# Substitutions in a minibinder against a Desulfobotulus phasin

The target was a phasin protein from Desulfobotulus.

Target sequence: MEPKIIAKQILDFQKTLLNNFYTTHAAVQDQGEKITRQILDPLPQVPQQTKDLVHNWITTVRQGQEKVKKFQDESLNRMERFIQETPQN

Starting binder sequence: DLDEVEDEIKELEDKIEDEDEDDLDELLELFYKIQQKIKKENKKLVKEAKKSKDLDDYIKVIKSFNKFSKVLDPFFDLVLEVVFLVIKKNENN

Predicted complex (target, then binder):
């Protein structure tokens, strides 16, 4: 199998794996937000400031992960372009 | 099993460093094996997260996700090295 084709297959697998990882992260964050709304938010003994802090933390982590994903996607796309432009000999 | 995946990632790292063109097929086979195990662990984690129903369950999910993420970081770094190794291999070898 040609090295260029093998390299492209590896990058395609990595893109899929990266998407699966961030989908997993999103699912974990969605469940964390759901549990926070269902369990923490109704507790009258927990100050509202604490509830707000937890929600802001969840949002901050999600936004940070989205930025990391964007950077990694762009890096893989640059590598794929480099492979496509590289001579086969 | 994340412990197995972590061991296999270390094995992959060692194969990349020792670089032998006769071993490229074995290196790629190990790489694809690790990838399949990571996909299975992703699905398992999503299922466990959706089943969590209280803070204690969710804390266990977060701990499992953090362990998974730490195991994966070196693997994601190695992917580019595997790609470069494949590209550097000329057809005349």
């Amino acid at each position: 199998m040609e090295p260029k084709i093998i390299a492209k297959q590896i990058l395609d697998f990595q893109k899929t794996l990266l998407n699966n990882f961030y989908t997993t992260h999103a699912a974990v964050q969605d469940q964390g937000e759901k549990i926070t709304r269902q369990i923490l938010d109704p507790l009258p003994q927990v100050p509202q400031q604490t509830k707000d802090l937890v929600h802001n933390w969840i949002t901050t982590v999600r936004q940070g992960q989205e930025k990391v994903k964007k950077f990694q996607d762009e890096s893989l796309n640059r590598m794929e372009r480099f492979i496509q432009e590289t001579p086969q000999n | 099993d994340l412990d197995e995946v972590e061991d296999e990632i270390k094995e992959l790292e060692d194969k990349i460093e020792d670089e032998d063109e006769d071993d490229l097929d074995e290196l790629l086979e190990l790489f694809y094996k690790i990838q399949q195990k990571i996909k299975k662990e992703n699905k398992k984690l999503v299922k466990e997260a959706k089943k969590s129903k209280d803070l204690d369950d969710y804390i266990k999910v977060i701990k499992s996700f953090n362990k998974f993420s730490k195991v994966l970081d070196p693997f994601f770094d190695l992917v580019l090295e595997v790609v470069f190794l494949v590209i550097k291999k000329n057809e005349n070898n």

All structures and binding effects described here were computed, and none was measured.

## Candidate 1: Y to F at position 32

The variant with Y to F at position 32 was predicted to bind about as well as the starting design, which remained the baseline. In binder helix 2, Y32 had rested against target F13. F32 kept that contact and also reached target I10, while binder L28 met target I6. The hydroxyl appeared dispensable on this nonpolar patch.

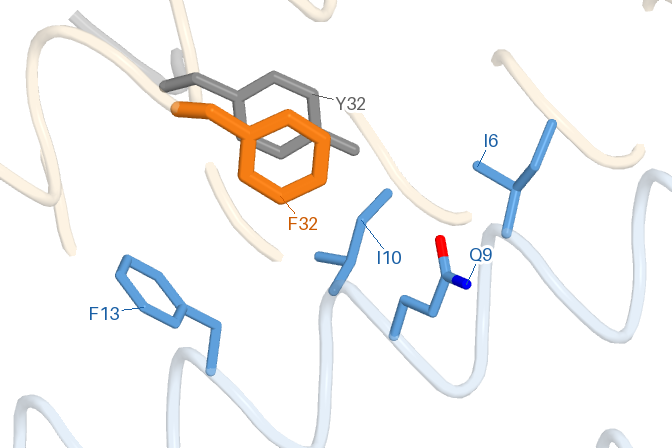
Y to F at position 32, with the old side chain in gray, the new one in orange, and target I6, Q9, I10 and F13 in blue. Each close-up shows one of several predicted models, with close polar atoms joined by dashes; the description keeps to bonds found in a majority of the models.

## Candidate 2: F to W at position 84

Calculations indicated that F to W at position 84 was roughly neutral toward complex formation, and the baseline stood. In binder helix 3, F84 had touched target M79, whereas the larger W84 found no steady partner. Binder Y32 and F75 also lost target F13 and L17, respectively, at no apparent cost.

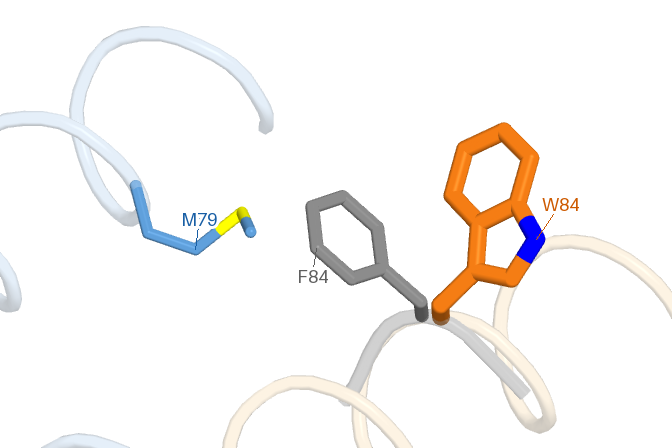
F to W at position 84, beside target M79.

## Candidate 3: K to H at position 39

K to H at position 39 left predicted binding level with the baseline and was not kept. In helix 2, K39 had only grazed target L17 and N20. H39 settled against L17 and hydrogen-bonded to N20, and binder Q35 bonded to target Q14. Lost packing by binder Y32 and F75 may have offset these gains.

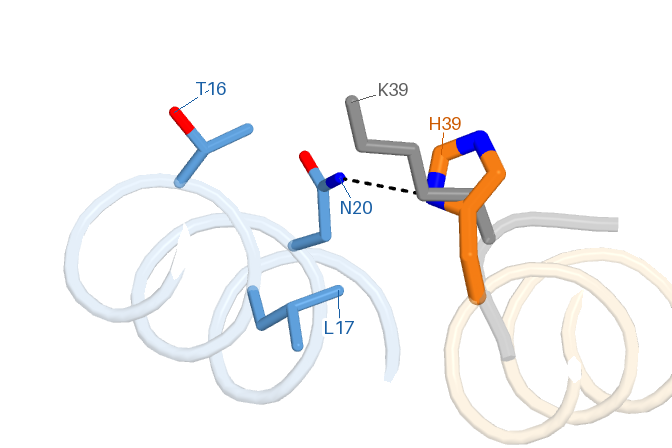
K to H at position 39, with target T16, L17 and N20.

## Candidate 4: N to H at position 42 and K to R at position 50

With N to H at position 42 and K to R at position 50, both in helix 2, modelled affinity stayed about where it was. Position 42 remained against target N20 but exchanged a hydrogen bond to target T24 for contact with target F21, which binder F68 lost. R50, like K50, only skimmed target Q31. Neither substitution was kept.

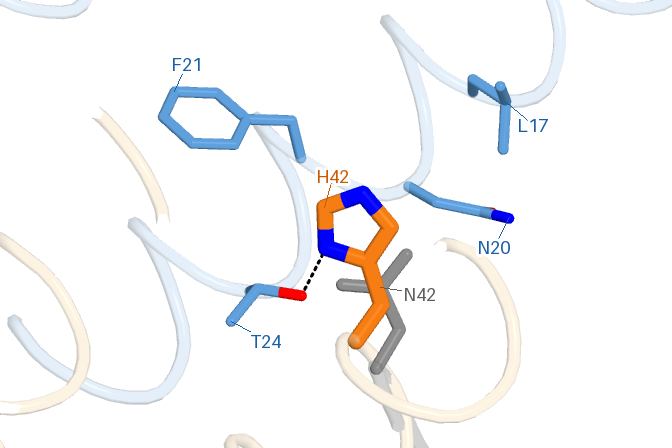
N to H at position 42, with target L17, N20, F21 and T24.

## Candidate 5: K to E at position 89

The variant with K to E at position 89 was computed to be about as good a binder as the baseline, which stayed in place. Neither residue, late in helix 3, steadily touched the target, probably explaining why reversing the charge mattered little.

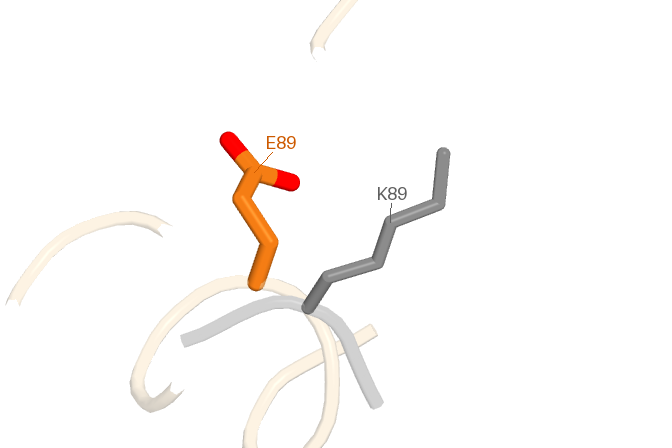
K to E at position 89, with no target residue near enough to draw.

## Candidate 6: L to I at position 80

In the calculations, L to I at position 80 neither helped nor hindered complex formation appreciably. Both isomers lay against target M79 from helix 3, suggesting that either branching pattern suited the flexible methionine. Binder I87 lost contact with target I83. The baseline kept L80.

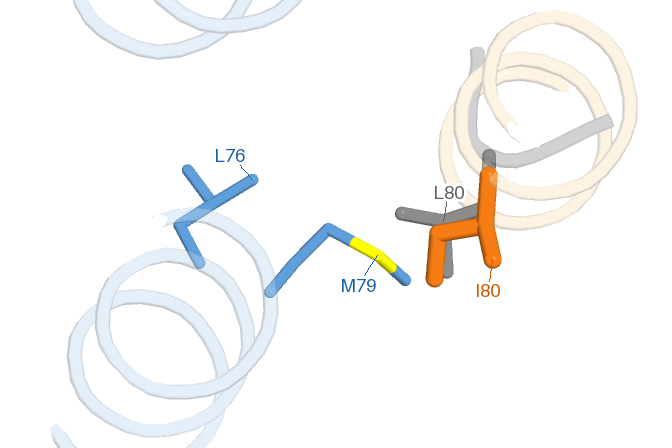
L to I at position 80, near target L76 and M79.

## Candidate 7: F to L at position 68 and V to Q at position 86

F to L at position 68 with V to Q at position 86 brought predicted binding down, and both were dropped. In helix 3, F68 had contacted target F21, and V86 had met target P3 and I6. The candidate could not be placed reliably on the target. Losing an aromatic partner or putting an amide on a nonpolar patch could have been responsible, but the effects were not separated.

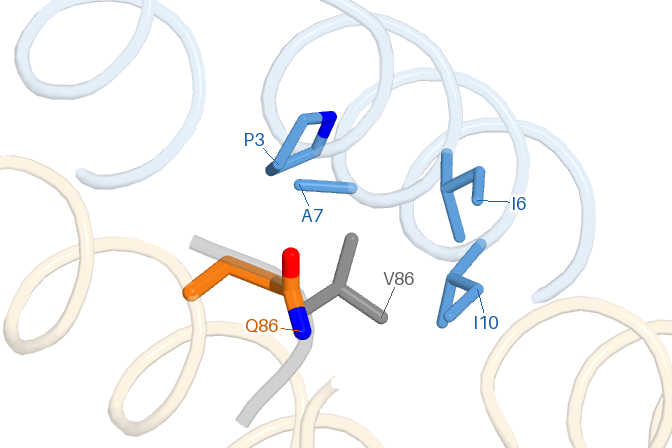
V to Q at position 86, with target P3, I6, A7 and I10.

## Candidate 8: D to G at position 54

With D to G at position 54, expected affinity was essentially unchanged, and the baseline stood. This loop position brushed target I35 before, and target I35 and I39 afterward, so the carboxylate seemed to contribute little. Binder F75 and I87 lost contacts without evident penalty.

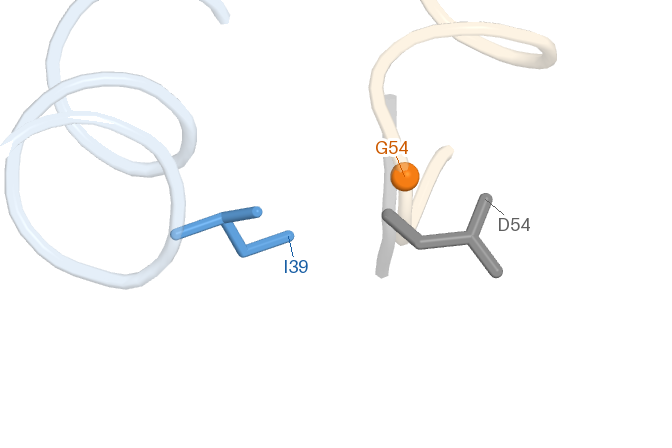
D to G at position 54, near target I39.

## Candidate 9: F to I at position 65

The variant with F to I at position 65 was predicted to be a far better binder and became the baseline. In helix 3, F65 had lain against target F21, T24 and H25. I65 kept F21 and H25 but reached target V28 in place of T24.

Nearby, binder I62 gained target V28, and binder L45 gained target F21. Binder N42 moved onto target L17, giving up target N20 and its hydrogen bond to target T24, while binder Y32 left target F13. The smaller, branched side chain may have let the helices nest more closely.

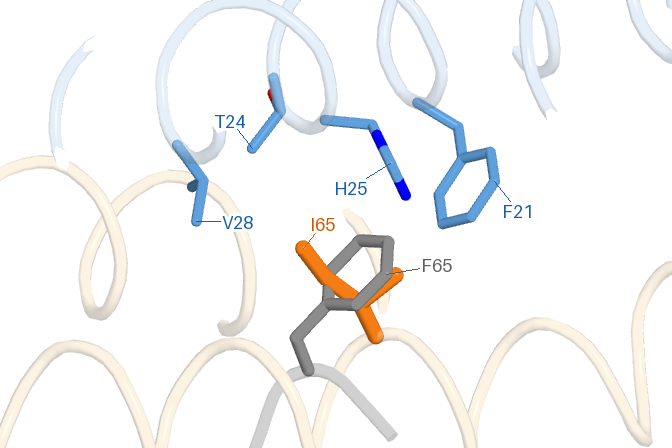
F to I at position 65, with target F21, T24, H25 and V28.

## Candidate 10: L to D at position 45 and E to Q at position 91

Calculations indicated that L to D at position 45 with E to Q at position 91 strongly disfavored complex formation, and neither was kept. No dependable binding arrangement emerged. In helix 2, L45 had covered target F21, whereas E91 in helix 3 had no steady partner. The cost of burying a carboxylate beside an aromatic ring made D45 the likelier cause, although it was not tested alone.

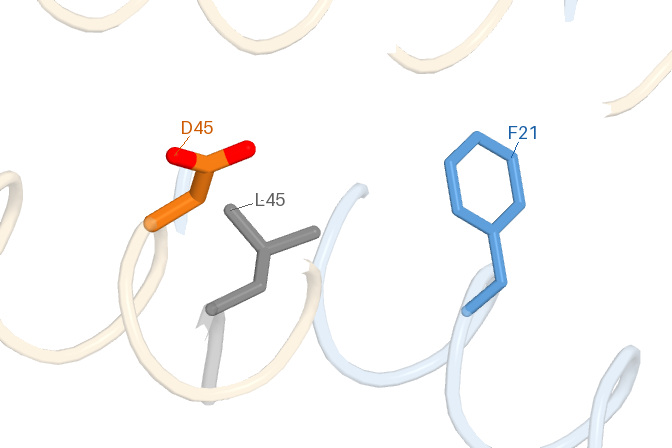
L to D at position 45, beside target F21.

## Candidate 11: L to A at position 45

L to A at position 45 sent predicted binding far below the baseline and was discarded. Again the complex could not be modelled with confidence. Alanine is uncharged and favors helices, so the result suggested that this position needed enough nonpolar bulk to reach target F21, which aspartate had also lacked.

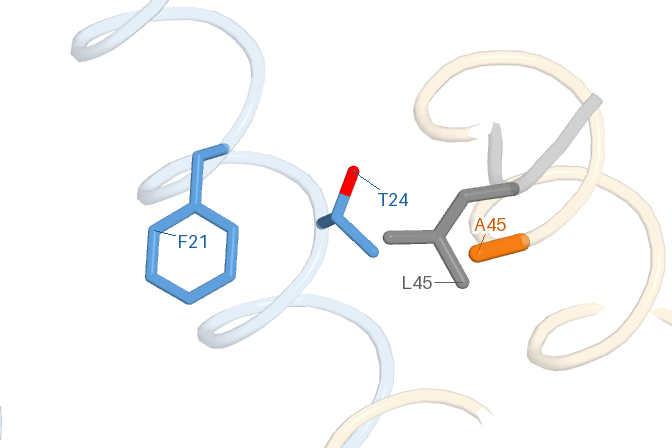
L to A at position 45, with target F21 and T24.

## Candidate 12: F to H at position 76

With F to H at position 76, modelled affinity rose sharply, and H76 joined I65 in the baseline. From helix 3, F76 had contacted target Q14, L18, Q72, S75 and L76, a partly polar site. H76 stayed against target Q72 and L76 while hydrogen-bonding to target Q14, S75 and the backbone of Q72.

Binder D73 also gained a hydrogen bond to target Q72, and binder L72 and F75 picked up target L18 and L17, respectively. Histidine probably suited the site because its compact ring filled space while satisfying polar groups that phenylalanine could not.

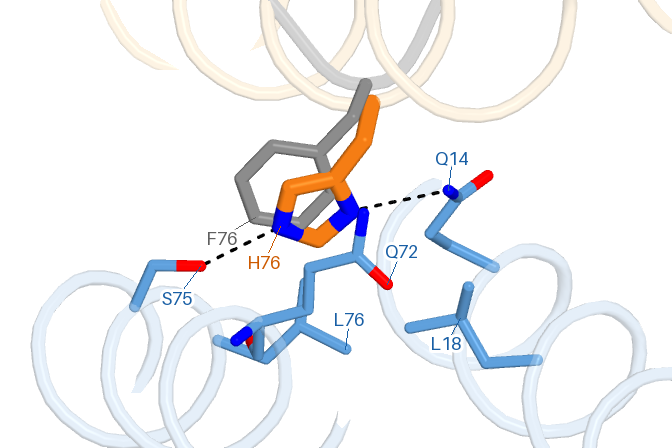
F to H at position 76, among target Q14, L18, Q72, S75 and L76.

## Candidate 13: V to L at position 61

The variant with V to L at position 61 bound about as well as the baseline in the predictions and was not adopted. Both side chains met target V28 from helix 3, and the extra carbon found no new partner.

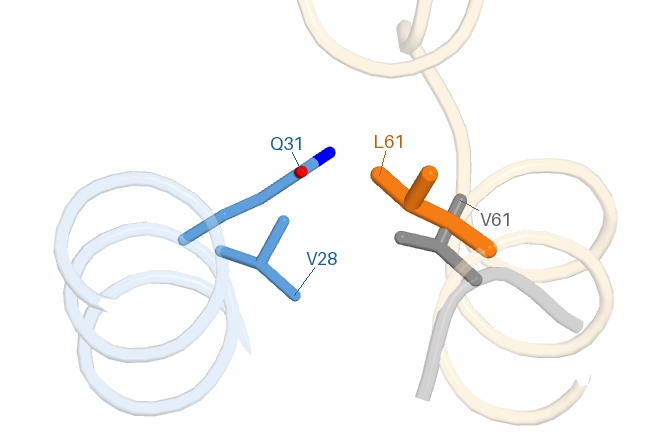
V to L at position 61, with target V28 and Q31.

## Candidate 14: Y to F at position 32 and F to A at position 84

Y to F at position 32 with F to A at position 84 was computed to be about neutral toward complex formation, leaving the baseline unchanged. F32 touched target I10 as Y32 had. A84 gave up the ring's contact with target F82 and only grazed target M79. Binder E91 gained target T86, while binder V86 lost target I6. A ring at position 84 seemed unnecessary, at least in this pairing.

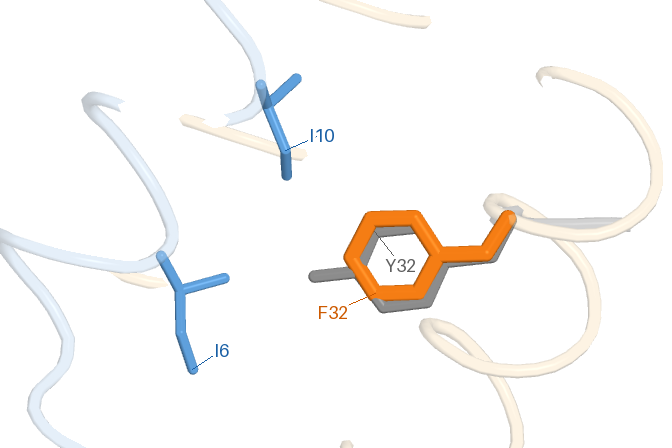
Y to F at position 32, near target I6 and I10.

## Candidate 15: H to W at position 76

H to W at position 76 drove predicted binding steeply down, so the baseline kept H76. Histidine had hydrogen-bonded to target Q14, Q72 and S75, but the tryptophan variant yielded no trustworthy complex. Indole was plausibly too large for the site, and it lacks histidine's acceptor nitrogen.

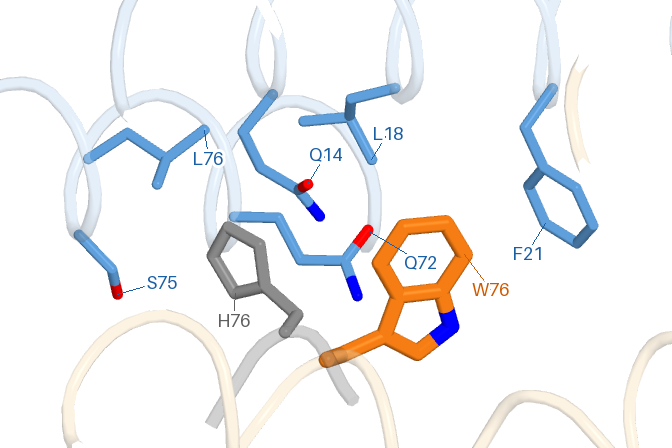
H to W at position 76, among target Q14, L18, F21, Q72, S75 and L76.

## Candidate 16: S to Y at position 52 and H to S at position 76

With S to Y at position 52 and H to S at position 76, expected affinity fell, and neither was retained. In the binder loop, S52 had hydrogen-bonded to target Q31, which Y52 scarcely reached. S76 bonded to target Q14 and Q72 but lacked histidine's packing and its bond to target S75.

Binder Y58 gained a hydrogen bond to target Q29 and binder V83 met target A7, while binder F75 left target L17. Either substitution could have caused the decline.

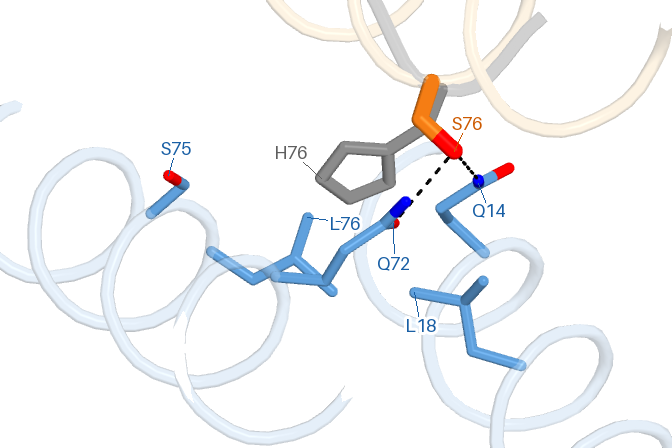
H to S at position 76, with target Q14, L18, Q72, S75 and L76.

## Candidate 17: N to L at position 42 and I to M at position 62

The variant with N to L at position 42 and I to M at position 62 was a better predicted binder, and both substitutions entered the baseline. N42 had touched target L17 and hydrogen-bonded to its backbone; L42 instead lay against target L17 and F21. In helix 3, M62 loosened the contact that I62 had made with target V28.

Binder Y58 gained a hydrogen bond to target Q29, while binder S52 lost its backbone bond to target Q31, and binder L72 and L80 lost some packing. Leucine's fit to the nonpolar patch was a plausible explanation, but neither substitution was tested alone.

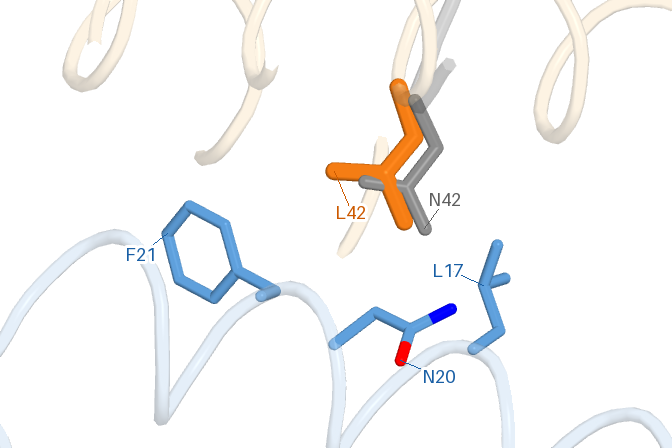
N to L at position 42, with target L17, N20 and F21.

## Candidate 18: F to Y at position 84

Calculations indicated that F to Y at position 84 had little effect on complex formation, and it was not kept. Both rings rested against target F82, and the added hydroxyl made no hydrogen bond to the target.

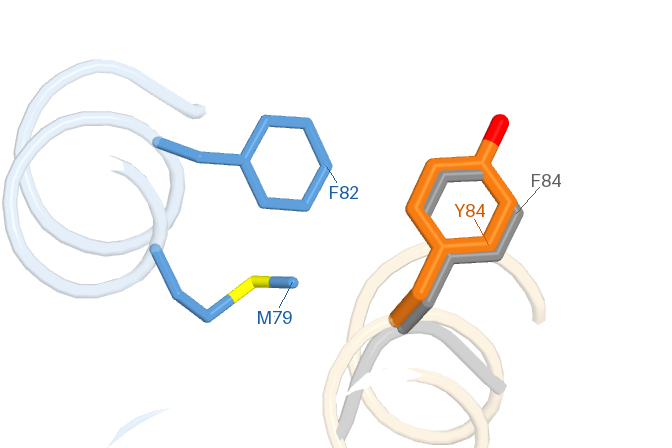
F to Y at position 84, near target M79 and F82.

## The final design

Candidate 17 was the best overall and was predicted to bind far better than the starting design. It carried N to L at position 42, I to M at position 62, F to I at position 65 and F to H at position 76.

Final binder sequence: DLDEVEDEIKELEDKIEDEDEDDLDELLELFYKIQQKIKKELKKLVKEAKKSKDLDDYIKVMKSINKFSKVLDPFHDLVLEVVFLVIKKNENN

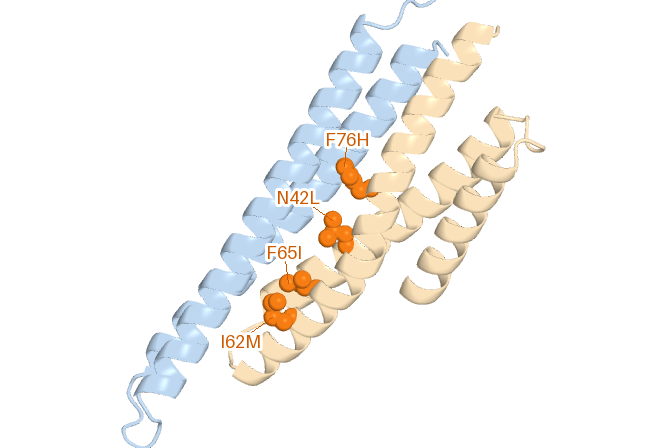
The whole final complex, with the target in pale blue, the binder in pale orange and the substituted side chains as orange spheres.

## What this target wants from a binder

The predictions favored a nonpolar face on binder helices 2 and 3, covering target I10, L17, F21, V28 and M79. Target F21 lay at its center, surrounded by binder L42, L45, I65, F68 and L72. Fit seemed to matter more than size alone: isoleucine was strongly preferred to phenylalanine at position 65, yet position 45 needed more bulk than alanine. Binder L42 and M62 were favored as a pair.

At binder position 76, the predictions favored histidine, a small ring able to hydrogen-bond among target Q14, Q72 and S75. The substitutions tried at binder positions 32, 39, 50, 54, 61, 80, 84 and 89 made little difference.

The predictions argued most clearly against alanine at binder position 45 and tryptophan at 76. They also disfavored binder D45 with Q91, L68 with Q86, and Y52 with S76, although that evidence came only from pairs.